# Side-chain substitutions in a minibinder against a Hamiltosporidium MAGE domain-containing protein

Target sequence: MSAENILAGNVLRLIIDNHSRDTCTSKKDIKHMFKISTNDLISTLNNIENKLNNICMKLVGIYKDFPTEDLNLAEKFFIVKNISDKFNENLQNNSESSKFTNKNENKIHTENNNWNQNNSESNKFTNKNENKIHTEDNNWNQNNKICDSNNNERNDNINNQYNKDFEILVIILGVLYLEGGRCSYRRMVVVLKDTINFEKFISIFRKKGYLKVYKEDGEVMIEYGWRFHLEFPSFSIDEDMF

Starting binder sequence: MRRRRRLARLFRQFERGFPDIKDFSFSTEIVELPDDGRRYERFTFTFRVDGETRTVPVEIPEDE

Computed backbone of the complex, before any changes:
């Protein structure tokens, strides 16, 4: 295995580990951790993108909370499922690339959206560890660290919590759109007061990247976060207004 | 404004991004709430999770 492939594998593992925690991987951290130049990084990222495409996934760069295809411009990286590419199923079945590693790649992505697959079933894992999973919220969506959620009541509770959180998220994102894509925290609380306890969920969805929370002129403002722009890239309020 | 059509598009994207939540739809009506007499646009979000339908109303003041 070439040194370039070893480096790409190690960088990909970092990106996947951060992805499982709903965290982008910073370009600066990659360069620092692996001691590589920008040119070597771009070559490595292209290698990684080719590997991901073989399993119906896509490496996406993010610049100022928006996705970009320019890897030189990107500040950080994340992985998404390449849903619109149905022929990648053949590549995935073709196994020439997938043999060497990816038995998990799909599962990681699916698990992120699906949450729970492995821990509940004793599928190949892994329950190990995160037995404390139920303990916090790391399992409420994708990130259970253990996202699995296991079993019985604990597992069912985590699954129900995951579904309920996304039910809440969908409503918040819809209301945020109705408010013009940007809204003060106080107004969100008022608009949602009898329907959703926004105060409870703002931290969760900010941490997941769906909401961006910032202060402007003494006011706390909410708008769509980087993960919304990445997961729903065809949605643009300004371009679709006309 | 064409906010309603774009909200419907957003909800269709949600079905692809959140596969456990299906059949997104919404309706709107203008309502006057009894307590304050003001007019609101009520958006009622409807979707299905685990075979059960959820219906969630949200009232936004009509004056924007």
């Amino acid at each position: 295995m070439s040194a370039e492939n070893i480096l790409a594998g190690n960088v990909l593992r970092l990106i996947i580990d951060n992805h499982s925690r709903d965290t982008c991987t910073s370009k600066k951290d990659i360069k620092h951790m692996f001691k590589i130049s920008t040119n070597d990084l771009i070559s490595t990222l292209n290698n990684i993108e080719n590997k991901l495409n073989n399993i119906c996934m896509k490496l996406v760069g993010i610049y100022k909370d928006f996705p970009t295809e320019d890897l030189n411009l990107a500040e950080k990286f994340f992985i998404v499922k390449n849903i619109s590419d149905k022929f990648n199923e053949n590549l995935q079945n073709n196994s020439e690339s997938s043999k060497f590693t990816n038995k998990n790649e799909n599962k990681i992505h699916t698990e992120n959206n699906n949450w729970n697959q492995n821990n509940s079933e004793s599928n190949k894992f892994t329950n190990k560890n995160e037995n404390k999973i139920h303990t916090e919220d790391n399992n409420w969506n994708q990130n259970n660290k253990i996202c699995d959620s296991n079993n019985n009541e604990r597992n069912d509770n985590i699954n129900n919590q995951y579904n309920k959180d996304f039910e809440i998220l969908v409503i918040i994102l819809g209301v945020l759109y109705l408010e013009g894509g940007r809204c003060s925290y106080r107004r969100m609380v008022v608009v949602l007061k009898d329907t959703i306890n926004f105060e409870k969920f703002i931290s969760i969805f900010r941490k997941k990247g769906y909401l961006k929370v910032y202060k402007e002129d003494g006011e706390v403002m909410i708008e769509y976060g980087w993960r919304f722009h990445l997961e729903f890239p065809s949605f643009s309020i300004d371009e679709d207004m006309f | 404004m064409r906010r309603r059509r774009r909200l419907a598009r957003l909800f269709r994207q949600f079905e692809r991004g959140f596969p456990d939540i299906k059949d997104f739809s919404f309706s709107t009506e203008i309502v006057e709430l009894p307590d304050d007499g003001r007019r609101y646009e009520r958006f009622t979000f409807t979707f299905r999770v685990d075979g059960e339908t959820r219906t969630v109303p949200v009232e936004i003041p009509e004056d924007e």

All structures and binding outcomes described here were computed, with no affinity measurements behind them.

## 1. F14M and F45Y

In the starting design, the first template, helix residue F14 lay against target V170, L173 and F232, and strand residue F45 against target I171 and V175. The mutant carrying F14M and F45Y was predicted to be a worse binder. It had no reliable placement on the target. Either a flexible methionine or a hydroxyl among nonpolar groups may have been responsible.

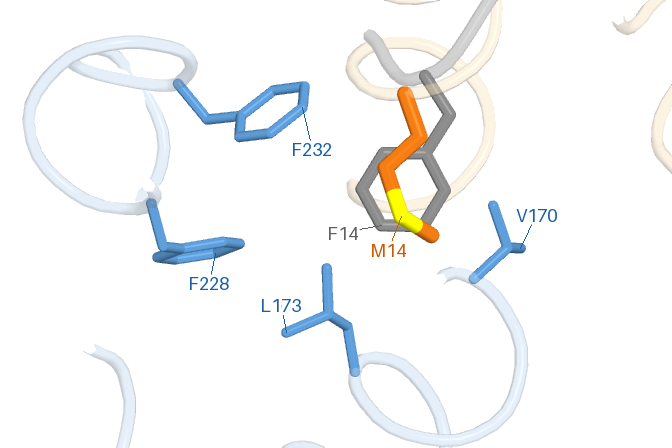
F14M beside target V170, L173, F228 and F232, with the old side chain gray, the new one orange and target residues blue. These views use one predicted model apiece and draw its polar contacts as dashes; only those that persist from model to model count as bonds in the text.

## 2. F14L, F43Y and F47Y

F14 was replaced again, together with F43 and F47 of the second strand, which touched target L178 and E167, respectively. With F14L, F43Y and F47Y, the predicted interaction was strongly favoured, and this mutant became the template. The binder shifted, but L14 and Y43 kept their predecessors' partners, and Y47 added a hydrogen bond to target E167. A hydroxyl plausibly suited that carboxylate, although no substitution was tested alone.

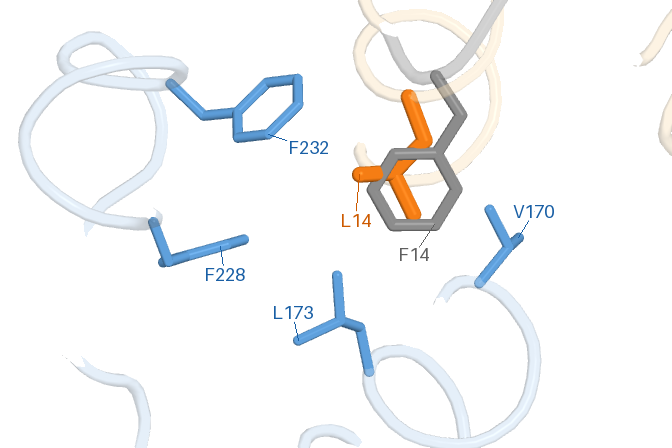
F14L beside target V170, L173, F228 and F232.

## 3. R9A and F24L

Helix residue R9 had no persistent partner, while loop residue F24 rested on target V170. When R9A and F24L were applied, binding was expected to strengthen, and both were carried forward. A9 made no lasting contact, and L24 still met V170. As the binder moved, its F45 gained target G174 and L178 and its Y47 gained I171, while F11 and I21 lost contacts. The smaller leucine may have let the sheet settle closer.

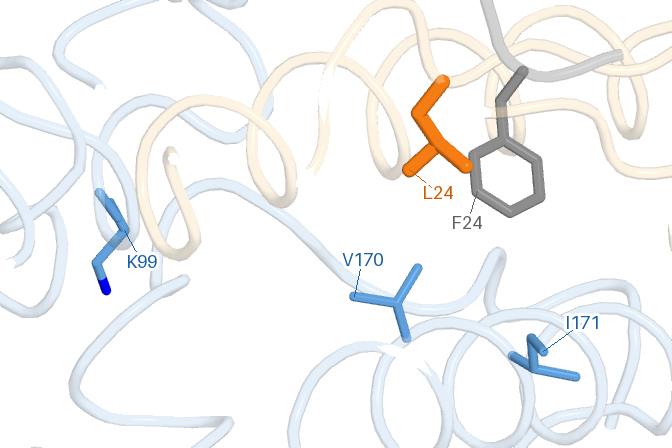
F24L beside target K99, V170 and I171.

## 4. L10M, L14Y and V49I

In the binder helix, L10 sat against target Y177, F228 and F235, and L14 against L173 and F232. Strand residue V49 only grazed target E167. The model suggested that L10M, L14Y and V49I together severely hindered recognition. No dependable complex emerged. Since phenylalanine had been tolerated at position 14, the tyrosine hydroxyl was a likelier problem than its ring, but the other substitutions could not be excluded.

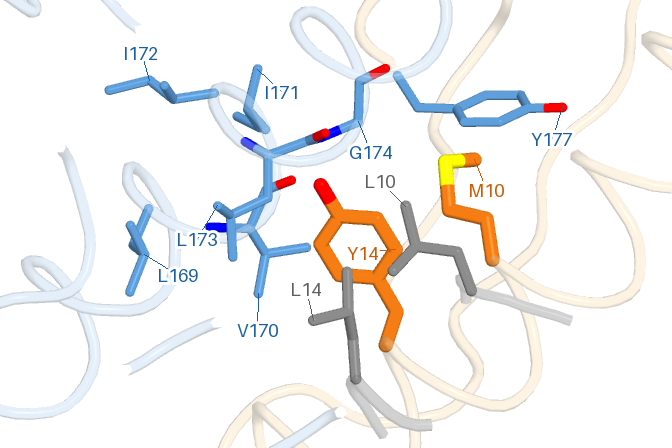
L10M and L14Y near target V170, L173, G174 and Y177.

## 5. L7F and L24A

Binder L7, in the helix, contacted target Y177 and L178, and L24 covered target V170. The predicted effect of L7F with L24A was highly unfavourable. The binder's position became uncertain. A rigid ring may have fitted poorly at position 7, or alanine may have been too short to cover V170.

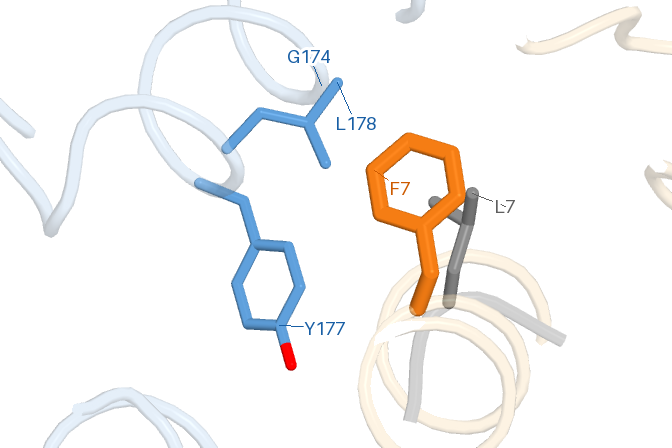
L7F beside target G174, Y177 and L178.

## 6. L7E and E59R

This mutant altered L7, next to target Y177 and L178, and third-strand E59, which brushed target V191. L7E with E59R left the modelled affinity far lower than before. E7 stayed against Y177 and hydrogen-bonded to it through its backbone, but lost L178. R59 formed a backbone hydrogen bond with V191 while bringing its positive charge near target K193. Lost hydrophobic contact and charge repulsion probably outweighed the new bonds.

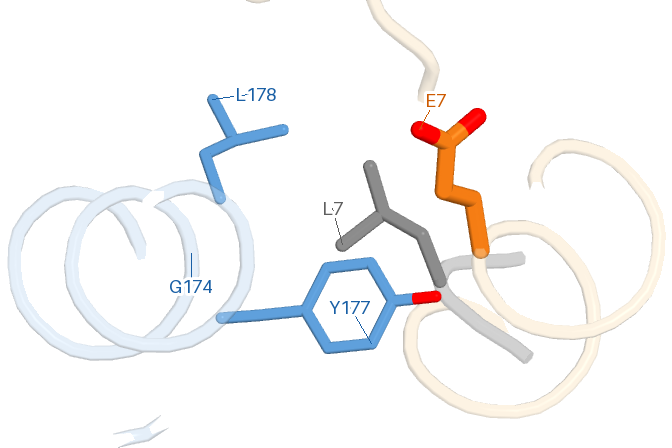
L7E beside target G174, Y177 and L178.

## 7. L7Y and I60N

L7 shared target L178 with third-strand I60, which also touched target E179 and V191. The L7Y and I60N mutant was predicted to be a much worse binder. Y7 retained Y177 and L178, whereas N60 exchanged its packing for a hydrogen bond to target R187. The binder shifted, and its R3, L14 and F45 each lost a partner. A bulky ring may have displaced the helix, and asparagine probably replaced a nonpolar side chain poorly.

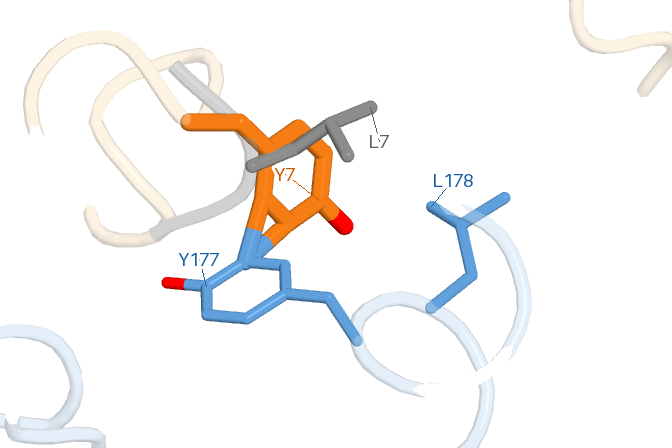
L7Y beside target Y177 and L178.

## 8. L10Y, P19R and L24Q

Binder L10 faced target Y177, F228 and F235. In the loop, P19 had no regular partner and L24 touched target V170. With L10Y, P19R and L24Q, the computed interaction was strongly disfavoured. The complex could not be modelled with confidence. Tyrosine may have crowded the aromatic cluster, glutamine put an amide beside a valine, and losing proline may have loosened the loop.

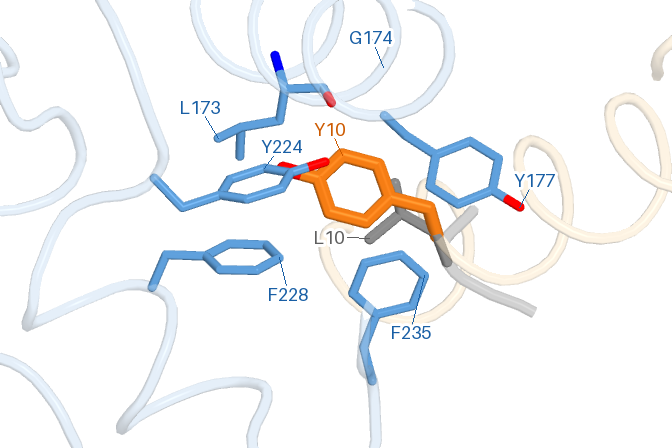
L10Y near target L173, Y177, F228 and F235.

## 9. R6Q, P19F and I60S

Helix residue R6 leaned on target Y177, P19 was free, and I60 met target L178, E179 and V191. When R6Q, P19F and I60S were applied, binding was expected to weaken greatly. Q6 hydrogen-bonded to target Y177 and the D238 backbone, and F19 reached target N102, but S60 lost its hold. As with I60N, removing a hydrophobic group beside L178 was a plausible cost that polar contacts did not repay.

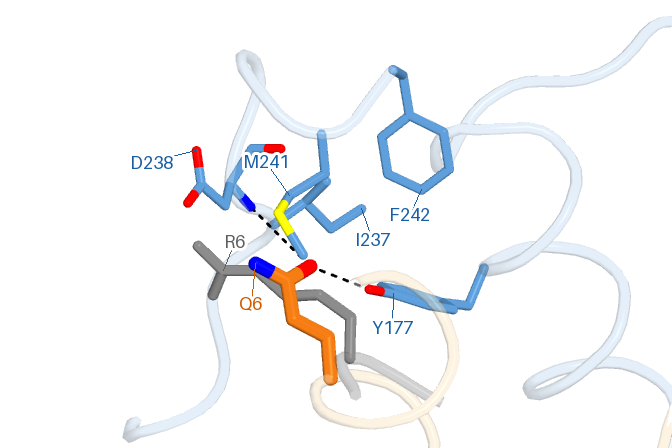
R6Q beside target Y177, D238 and M241.

## 10. G17H and I21L

G17, at the end of the binder helix, scarcely reached target F232, and loop residue I21 contacted target V170. The model suggested that G17H with I21L enhanced recognition, and this mutant became the template. H17 lay against target E231 and F232, hydrogen-bonded to E231, and bonded through its backbone to target K81. L21 moved to target E167, which binder Y47 released. Histidine probably used surface that glycine had left empty, though its contribution was not isolated.

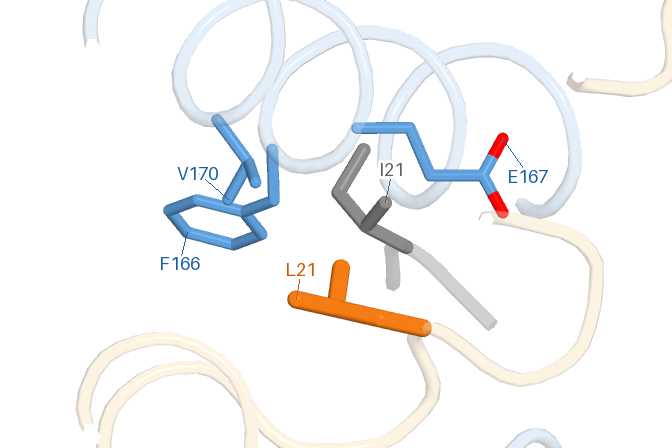
I21L beside target F166, E167 and V170.

## 11. A8V and L10K

In the new template's helix, A8 touched target F100, and L10 remained among target Y177, F228 and F235. The predicted effect of A8V with L10K was highly unfavourable. The binder adopted a different orientation, and V8 lost F100. K10 kept Y177 and F235 and hydrogen-bonded to the target backbone at F235 and I237, but left F228. Like methionine and tyrosine, lysine may have fitted this cluster less well than compact leucine.

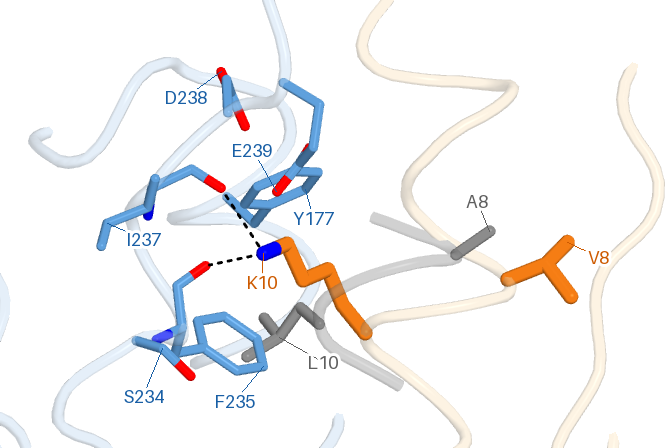
L10K and A8V, shown with target Y177, F235 and I237.

## 12. F11Y, H17K and K22L

Helix residue F11 contacted target F100, V170 and G174, and H17 engaged target K81, E231 and F232. Loop residue K22 skimmed target N127, K128 and E167. F11Y, H17K and K22L left the modelled affinity far below the template's. Y11 hydrogen-bonded to the V170 backbone but lost F100 and G174. K17 formed a salt bridge with E231 but lost K81, and L22 had no lasting partner. Binder A8 and F26 also left F100, suggesting that the added hydroxyl disturbed packing there.

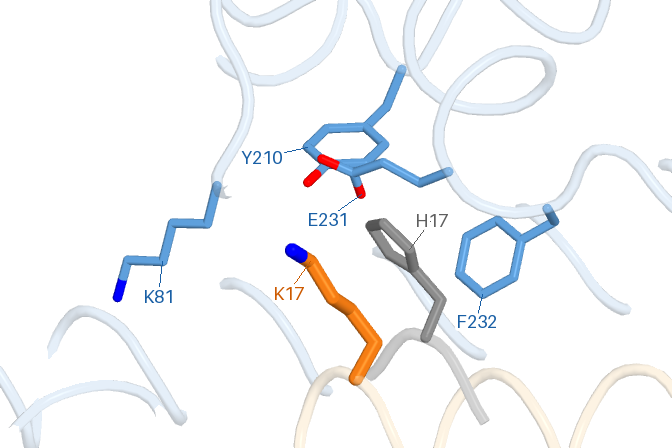
H17K beside target K81, Y210, E231 and F232.

## 13. E29W, I30L and V58D

In the first strand, E29 grazed target K103 and N104, while I30 lay against N104 and hydrogen-bonded to it through its backbone. Third-strand V58 touched target L178. The E29W, I30L and V58D mutant was predicted to be a worse binder. It docked differently, with W29 and L30 disengaged and D58 only brushing target T195. Aspartate was probably a poor neighbour for L178, and leucine may have supported the strand less well than β-branched isoleucine.

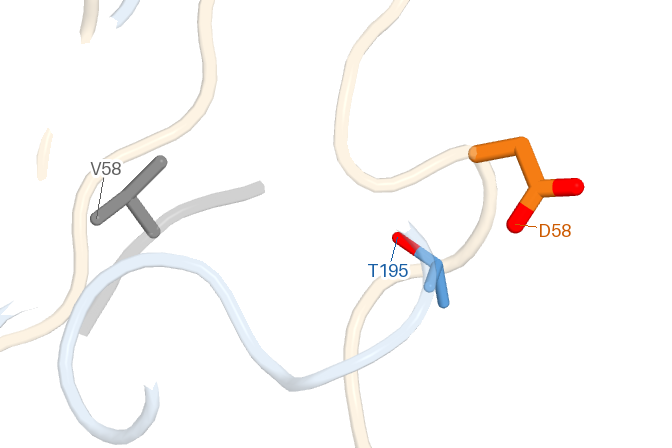
V58D near target T195.

## 14. L14I and D20N

Binder L14 contacted target V170, L173 and F232, and loop residue D20 lightly touched target N131, K132, N163 and E167. With L14I and D20N, the computed interaction was disfavoured. I14 no longer reached L173, N20 had no stable partner, and binder F11 lost V170 and G174. Branching nearer the backbone may have shortened the reach of position 14, and any attraction between D20 and K132 would also have gone.

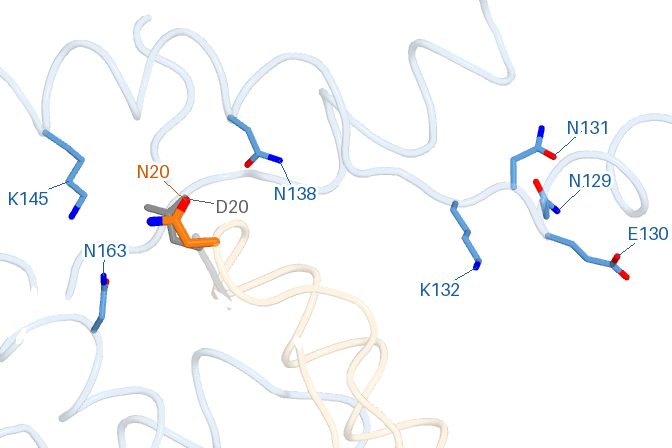
D20N near target N131, K132 and N163.

## 15. R6K, T28G and Y47S

Binder R6 lay against target Y177 and F235, and T28 paired its backbone with target T101 and K103. Y47 contacted target I168, I171 and I196 and hydrogen-bonded to the T195 backbone. When R6K, T28G and Y47S were applied, binding was expected to weaken greatly. K6 traded F235 for a hydrogen bond to the target S236 backbone, G28 lost the strand pairing, and S47 reached only target E167. Glycine's flexibility and the loss of an aromatic ring were both plausible causes.

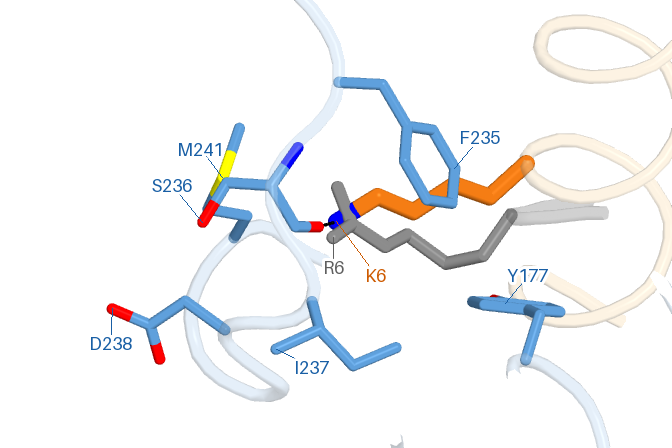
R6K beside target Y177, F235 and S236.

## The resulting design and what the target favoured

The best design was mutant 10, which carried R9A, F14L, G17H, I21L, F24L, F43Y and F47Y. It had a confidently modelled interface and was predicted to bind far better than the starting design.

Final binder sequence: MRRRRRLAALFRQLERHFPDLKDLSFSTEIVELPDDGRRYERYTFTYRVDGETRTVPVEIPEDE

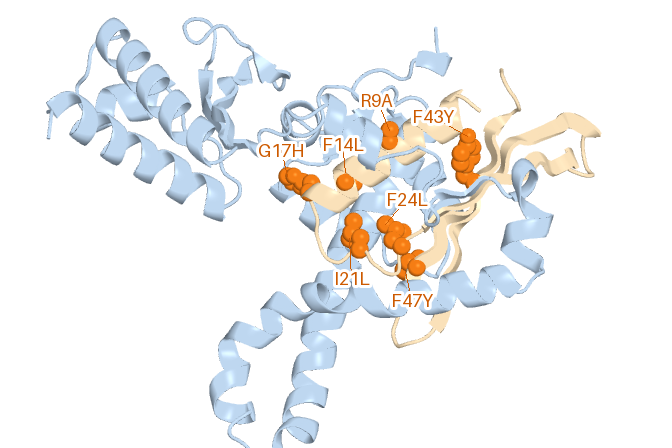
The final complex, with the target pale blue, the binder pale orange and side chains that differ from the start as orange spheres.

The predictions favoured close hydrophobic coverage of the target helix from V170 to L178 and of neighbouring F228, F232 and F235. On the binder, this meant leucine at 7, 10, 14 and 24, phenylalanine at 11 and 45, and nonpolar V58 and I60 beside target L178. Y47 supplied a ring for the target's isoleucines and a hydrogen bond to its backbone. At the margins, the model favoured R6 against target Y177, H17 beside target E231 and F232, and a first strand able to pair with target T101 and K103.

Because substitutions were always combined, these preferences remained inferences. The predictions argued against rings at binder positions 7 and 10, charges at 7, 10 and 58, tyrosine at 11, 14 and 45, small or polar residues at 24 and 60, serine at 47 and glycine at 28. New hydrogen bonds or salt bridges repeatedly failed to compensate for lost packing.